# Tuning a minibinder against a RepB replication initiator

The target is a bacterial RepB family protein, an initiator of plasmid replication, and this sequence may cover just one of its domains.

Target sequence: MSLKEILYKDNDIIMIEENEINSLLSLQLAFNYILKEAQAFYKMENTETVFSIEISSLIKFCGSNKKDHNSMIINTLRKLLTTEIKVVNGKYLTVFTFLSQYEIKEKKIYLECPSTVRERLRKSNYYTALNFDLLNLFKSKYSLKIYEIVKRYNFSTPKISIDKFQKITGYPNSYKNNDIT

Its binding site is largely helical, with adjoining loops. Hydrophobic residues such as L134, F138, I146, V150, I162 and F165 lie among polar ones such as N131 and K151.

The starting minibinder has 65 residues and meets this site with two helices: MTEEEKEEEYEKFLKAIAEVYDAGFKILFALISKGDGDEDDYYYLFVVAFKALKKVNKIEDEFGE

Predicted complex (target, then binder):
């Protein structure tokens, strides 16, 4: 039996409250693909901070809507560069974006995460194992996020209020144009 | 079973898991809507439904082991 492909996703990132990165299924998928590539890169013992992704591989993972591929890629990269991720740890608030820079060149995207993100991915000591082969089979942004949350509590009693669950999933969506898909 | 047959069964299994989650979130959200937030009875049902999805995760984790 071939081994499952696993994404080790930072628990604080799973549990971020209503956020532009979680607003579309395609954004969530693209983010998870980039996150997996970033983690694999930064866990290697090297001094490089810039990694690359094949554009065709990202598109294949994110689905079959080929007409909007360029706009989906640009929107994803812009959101990862500009969207604040806020983590509260006791007395401390840490705020960062997932990417510090990107460059699209030929068939590749060249990416760098901020030092805060690189350190989190390198240490990988507060994460949830997600079945990567499953992630692009979900039909809803809600089912994908709920899968992440349920896996987060896979070995523990859930300690999540309904209010926090709604804020993390974005349900009900604060945007009036939302649909369930 | 051949490796090809094992991969086909795995893919079918994962699609079924995804379908369970695609239905399951609707149940969780319906319970939230009926509970008007944090009422104990609806919170209990939410936790039960949440734990049911955890059992699906366990089946998913153990497939092919």
């Amino acid at each position: 039996m071939s081994l499952k492909e696993i994404l080790y996703k930072d628990n604080d990132i799973i549990m971020i409250e209503e956020n532009e990165i979680n607003s579309l299924l395609s954004l969530q998928l693209a983010f998870n693909y980039i996150l997996k590539e970033a983690q694999a890169f930064y866990k290697m013992e090297n001094t490089e901070t810039v990694f690359s992704i094949e554009i065709s591989s990202l598109i294949k993972f994110c689905g079959s809507n080929k007409k909007d591929h360029n706009s989906m890629i640009i929107n994803t990269l812009r959101k990862l560069l500009t969207t604040e991720i806020k983590v509260v740890n006791g007395k401390y608030l840490t705020v960062f974006t997932f990417l510090s820079q990107y460059e699209i060149k030929e068939k590749k995207i060249y990416l760098e995460c901020p030092s805060t993100v690189r350190e989190r991915l390198r240490k990988s000591n507060y994460y949830t194992a997600l079945n990567f082969d499953l992630l692009n089979l979900f039909k809803s942004k809600y089912s994908l996020k709920i899968y992440e949350i349920v896996k987060r509590y896979n070995f523990s009693t859930p300690k999540i209020s309904i209010d926090k669950f709604q804020k993390i999933t974005g349900y009900p969506n604060s945007y009036k144009n939302n649909d369930i898909t | 079973m051949t490796e090809e047959e094992k991969e086909e069964e795995y893919e079918k299994f994962l699609k079924a898991i995804a379908e369970v989650y695609d239905a399951g979130f609707k149940i969780l959200f319906a319970l939230i809507s009926k509970g008007d937030g944090d009422e104990d009875d609806y919170y209990y049902l939410f936790v039960v439904a949440f734990k049911a999805l955890k059992k699906v995760n366990k089946i998913e984790d153990e497939f092919g082991e």

All structures and outcomes here are computed, so read every effect on binding as a prediction. Each variant is built from the current lead, the best design so far, and compared with it. Mutations are always in the binder, and residues numbered above 100 are always the target's.

## 1. Gain, loss or no change in predicted binding from A18L and F25H?

Result: A large predicted loss. In the lead's first helix, A18 rests against L137 and F138, while F25 contacts S140, Y142, S143 and I146. The variant cannot be placed reliably on the target. Leucine may crowd the alanine's space, or histidine may be too polar for the phenylalanine's, but their effects cannot be separated.

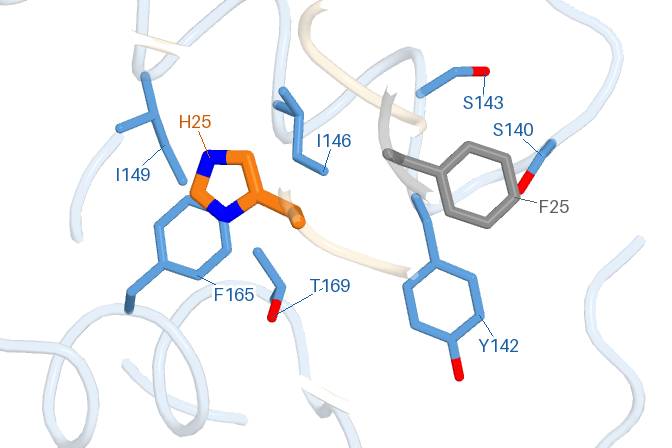
F25H overlaid on the earlier pose near Y142, S143 and I146, with the old side chain gray, the new one orange and target residues blue. In every panel, a dashed line is a polar contact in that particular model; the text goes by what most predictions agree on, which may be fewer bonds.

## 2. Does predicted binding rise after I32T and E60A?

Result: No, it stays about flat. In helix 1, threonine keeps isoleucine's contacts with I162, F165 and Q166, plausibly because both are compact and branched. In helix 2, alanine gives up E60's hydrogen bond to N131 and its salt bridges to the target's K4 and K151. Binder Y21 also loses V150. E60's bonds seem dispensable in this pairing, and the lead stands.

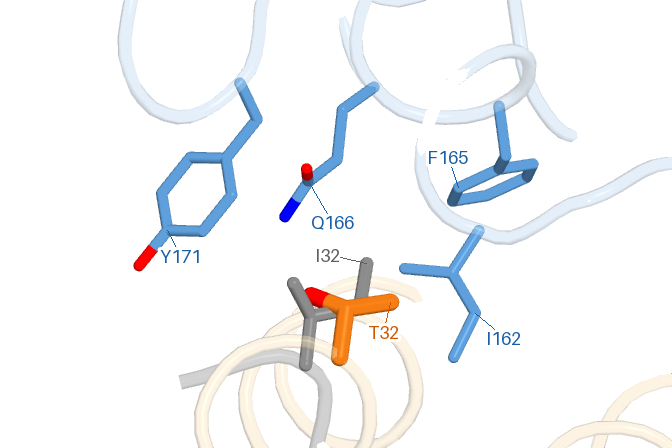
I32T beside I162, F165 and Q166.

## 3. Does F50W favour or disfavour modelled binding?

Result: It does neither. Tryptophan keeps this helix 2 position's contacts with I149, V150, Y153 and P158 and also reaches F165. Elsewhere, binder Y10 picks up the target's L3. There seems to be room for a larger ring but little reward, so phenylalanine stays.

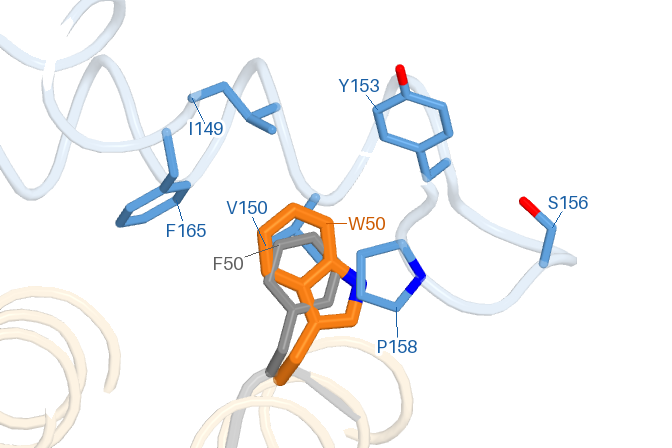
F50W among I149, V150, Y153, P158 and F165.

## 4. Do I17R and E60I make a better or a worse predicted binder?

Result: A far worse one, with no trustworthy binding pose. I17 in helix 1 normally lies against L134, so arginine brings charge to a hydrophobic contact. Isoleucine removes E60's polar bonds. Since their loss was tolerated in variant 2, the arginine or the isoleucine's branched bulk is a likelier cause.

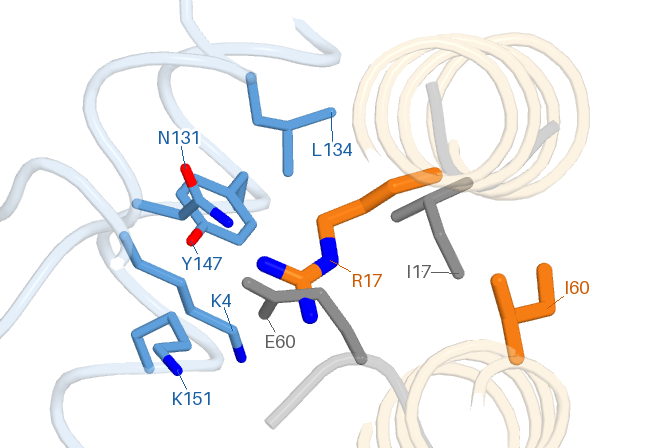
E60I and I17R overlaid on the earlier pose near the target's K4, N131, L134 and K151.

## 5. Is I32Y likely to strengthen binding?

Result: No, it is predicted to weaken it sharply. The complex no longer models convincingly. Isoleucine and threonine both fit against I162, F165 and Q166, which suggests that tyrosine's ring is too large for this spot.

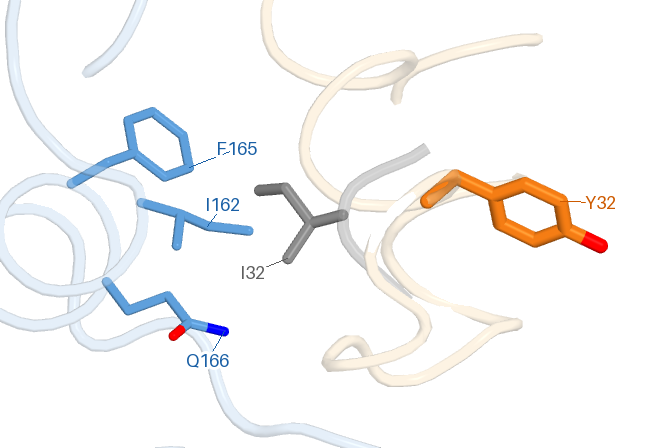
I32Y beside I162, F165 and Q166.

## 6. Will L14M and E62Q let the modelled binder engage the target more strongly?

Result: No, less strongly. L14 in helix 1 sits against D133 and L134, whereas methionine only grazes N131, L134 and L137. The pose shifts: binder F29 loses I146, and E60 loses its packing on N131 and its salt bridge to the target's K4. Position 62 in helix 2 has no lasting target contact either way, so the flexible methionine is the likelier cause.

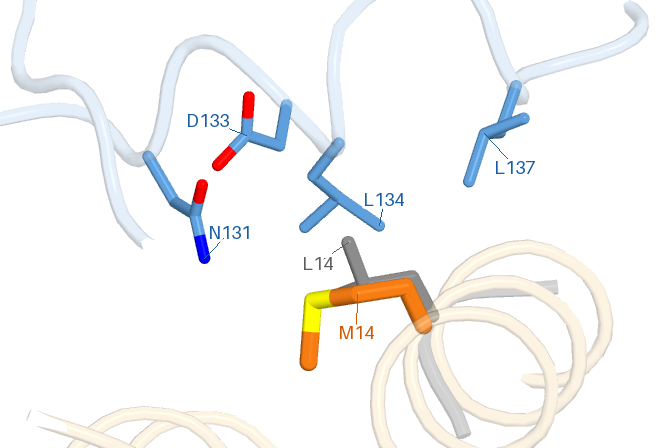
L14M near N131, D133, L134 and L137.

## 7. Does L28V bring a predicted gain, a loss or no change?

Result: A large predicted loss, leaving no dependable pose. L28 reaches from helix 1 to I146. Valine is also hydrophobic, but it is shorter and less suited to a helix, so it may leave a gap or unsettle the binder.

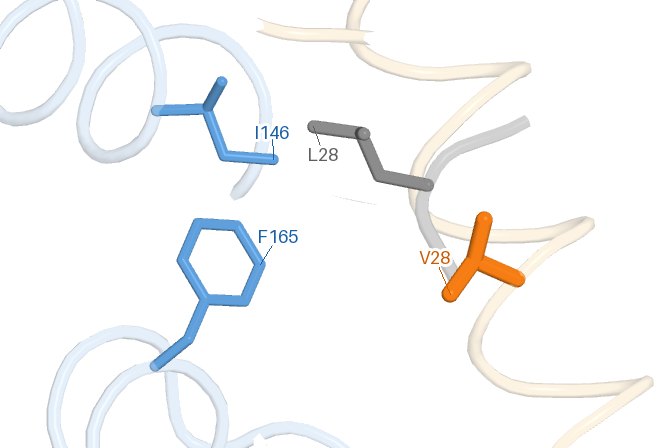
L28V overlaid on the earlier pose near I146 and F165.

## 8. Does computed binding rise after A18M and I32H?

Result: No, it falls steeply. No credible complex emerges. Methionine adds bulk where A18 meets L137 and F138, and histidine puts a ring against I162, F165 and Q166. Both echo earlier variants that fared badly, and crowding at either site could be responsible.

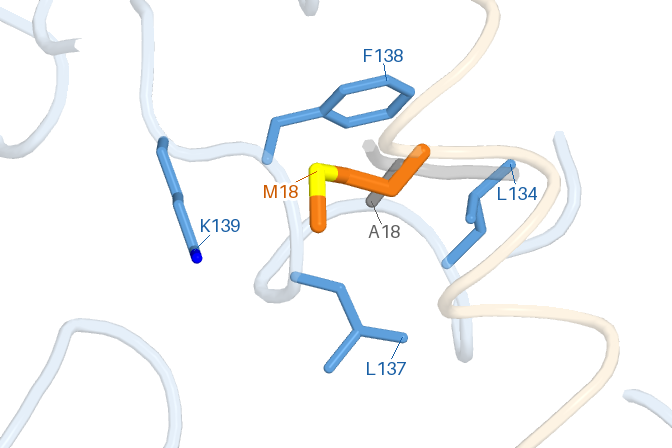
A18M near L134, L137, F138 and K139.

## 9. Do Y10L and Y21L favour or disfavour predicted binding?

Result: They strongly disfavour it, and the binder's placement becomes uncertain. Both tyrosines are in helix 1, where Y10 hydrogen bonds to N131 and Y21 spans F138, I146, Y147 and V150. Leucine can neither make that bond nor offer a ring's broad face. Either loss could matter.

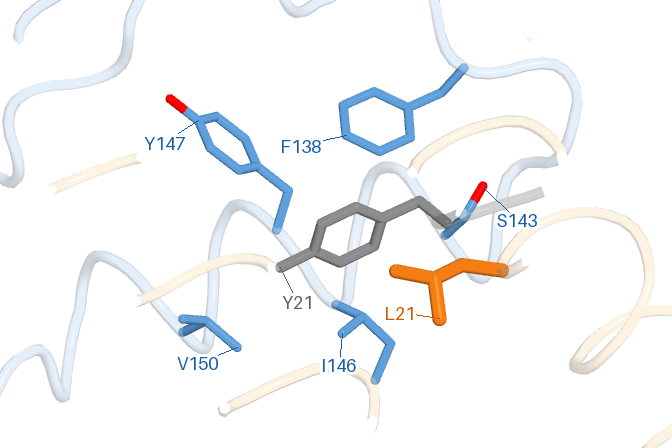
Y21L among F138, I146, Y147 and V150.

## 10. Is the binder predicted to be better or worse with S33D and Y43E?

Result: Better. In helix 1, S33 only brushes Y171, but aspartate settles against it and forms a hydrogen bond. In helix 2, glutamate keeps Y43's contact with I162 while losing its hydrogen bond to the I160 backbone. The new bond to Y171 may explain the gain, though neither mutation is tested alone. Both enter the current lead.

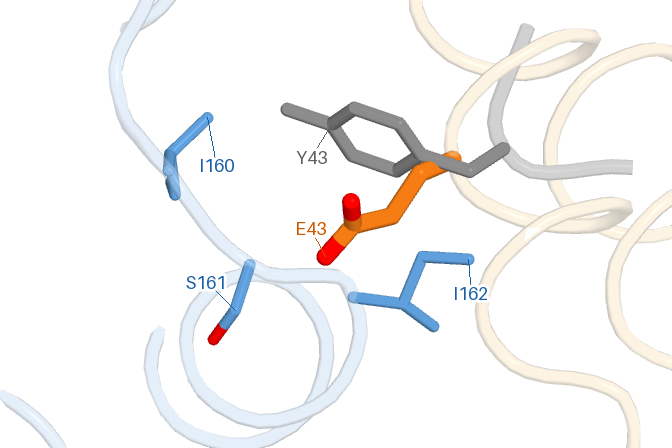
Y43E beside I160, S161 and I162.

## 11. Is N57S expected to strengthen binding?

Result: Yes, it probably does. N57 in helix 2 leans on K151 and hydrogen bonds to the V150 backbone. Serine hydrogen bonds to K151 instead, and binder E60 gains contact with L134. A smaller polar side chain may let the helix seat more comfortably. N57S is carried forward.

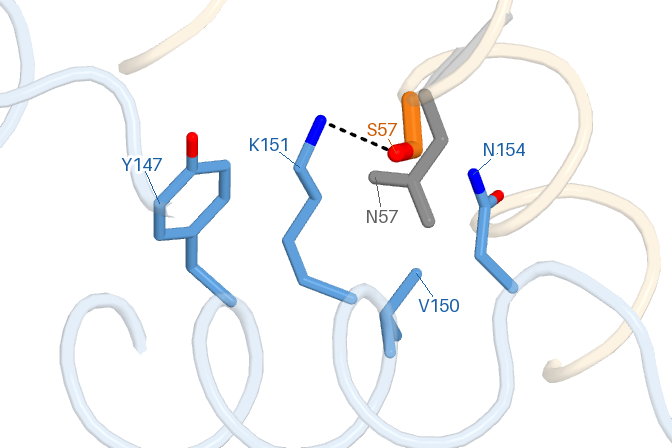
N57S near Y147, V150, K151 and N154.

## 12. Will E19D let the binder engage more strongly in the model?

Result: No, about as strongly. E19 in helix 1 hardly reaches K139, while aspartate forms a salt bridge with it. Binder F50 also picks up F165. Salt bridges open to water often add little, which may apply here. The lead keeps E19.

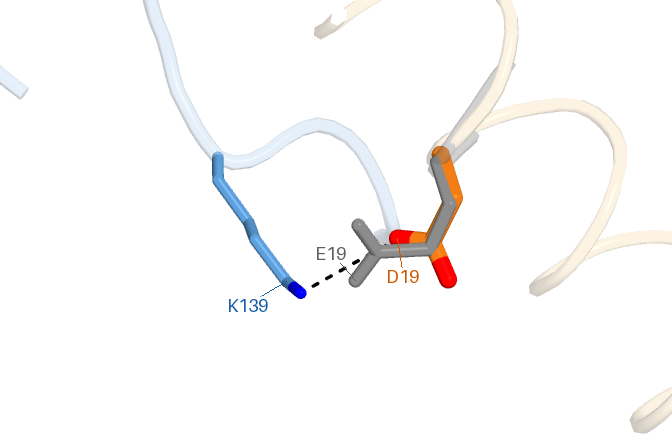
E19D beside K139.

## 13. Predicted gain, loss or no change from F29K, F50M and E65P?

Result: A predicted gain. In helix 1, lysine retains Y171 but gives up F29's contacts with Y142, I146 and F165. In helix 2, methionine keeps only P158 from F50's patch. At the binder's tail, proline replaces a glutamate that had no stable contact and lies against the target's S2, L3 and K4.

Elsewhere in the binder, F25 and I32 now meet Y171, and E43 hydrogen bonds to the I162 backbone. F25 leaves S140 and S143, and D33 no longer packs against Y171. The tail contact and repacking may outweigh the lost rings, but no single mutation can take the credit. All three join the lead.

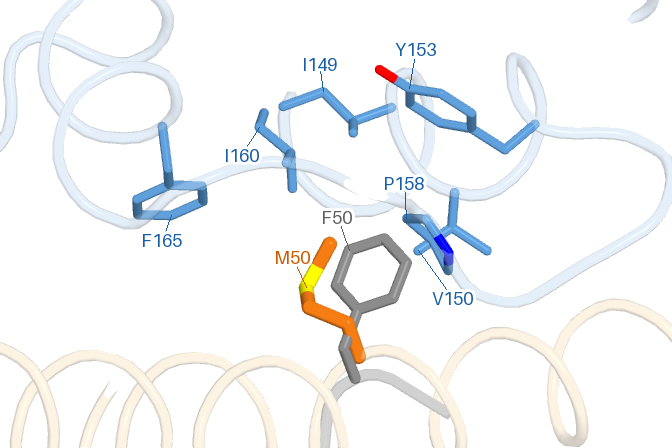
F50M near I149, V150, Y153 and P158.

## 14. Does predicted binding rise after L14Q, K29V and S57Y?

Result: No, it drops sharply, and no reliable pose remains. Glutamine makes L14's contact with D133 and L134 polar, and valine shortens the side chain resting on Y171. Tyrosine adds a large ring where S57 now only skims V150 and K151. Any of them could be responsible.

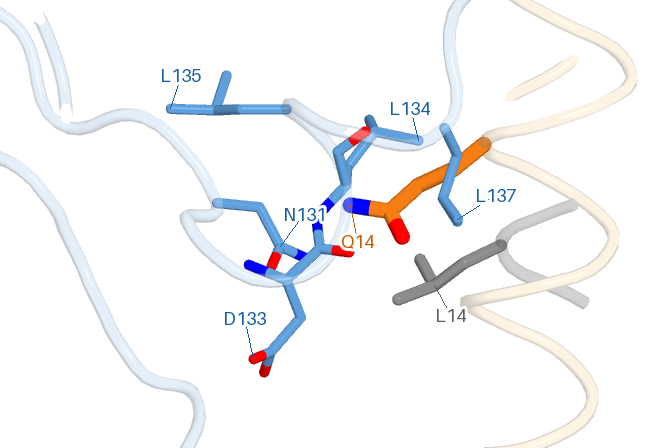
L14Q overlaid on the earlier pose near D133, L134 and L137.

## 15. Do L14E, K54T and G64I favour or disfavour computed binding?

Result: They heavily disfavour it, leaving the pose unresolved. Glutamate places a negative charge beside D133. Threonine is probably too short to replace K54 in helix 2, which lies along V150 and N154 and hydrogen bonds to the backbone of V150 and Y153. G64 has no settled target contact, though isoleucine could stiffen the tail. The causes remain entangled.

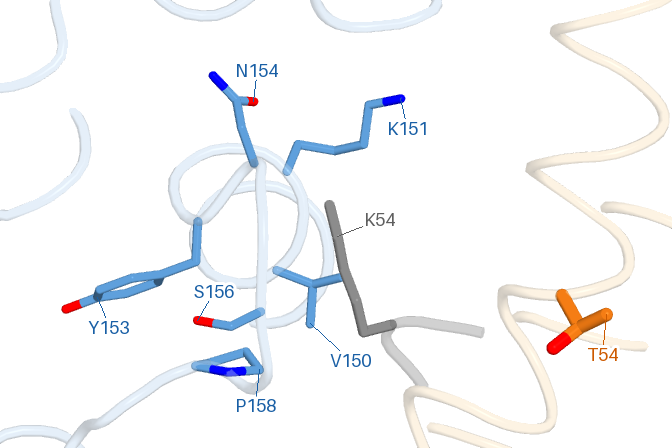
K54T overlaid on the earlier pose near V150, Y153 and N154.

## 16. Does D41E make a better or a worse predicted binder?

Result: Neither; it stays comparable. This helix 2 position makes no sustained contact with the target as either acid, and the charge is preserved. The lead is unchanged.

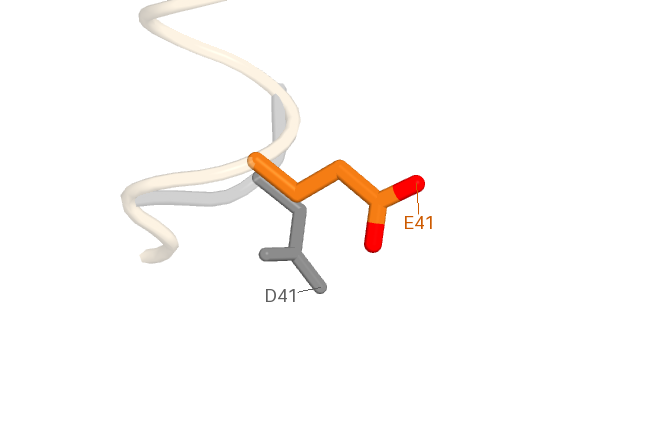
D41E, with no target residue close enough to draw.

## What this target wants

The best design is variant 13, carrying F29K, S33D, Y43E, F50M, N57S and E65P. It is predicted to bind far better than the start, with a confidently modelled interface.

Final sequence: MTEEEKEEEYEKFLKAIAEVYDAGFKILKALIDKGDGDEDDYEYLFVVAMKALKKVSKIEDEFGP

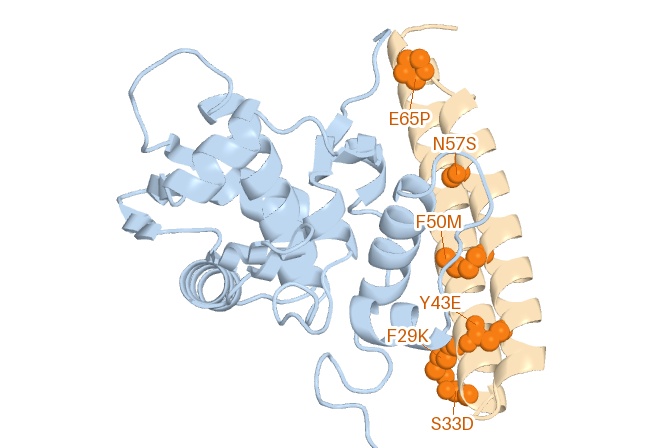
The final complex, with the target pale blue, the binder pale orange and side chains that differ from the start as orange spheres.

The predictions favour keeping the hydrophobic face of binder helix 1: L14 and I17 against L134, a small A18 against L137 and F138, rings at 21 and 25 around I146, and leucine at 28. Position 32 suits a compact, branched side chain against I162 and F165. Binder F46 covers those same residues, though it is never varied.

Around that core, the models favour polar partners: binder Y10 for N131, D22 for S143, D33 for Y171, E43 for the I162 backbone, a long K54 near V150 and Y153, and a small S57 near K151. Lysine at 29, methionine at 50 and a tail proline against the target's N-terminus are favoured as a set.

The clearest things to avoid are valine at 28 and tyrosine at 32, each predicted to be very damaging alone. Replacing L14 or enlarging A18 also looks risky, though that evidence comes only from combined mutations. A larger ring at 50 or an extra salt bridge to K139 brings no predicted benefit.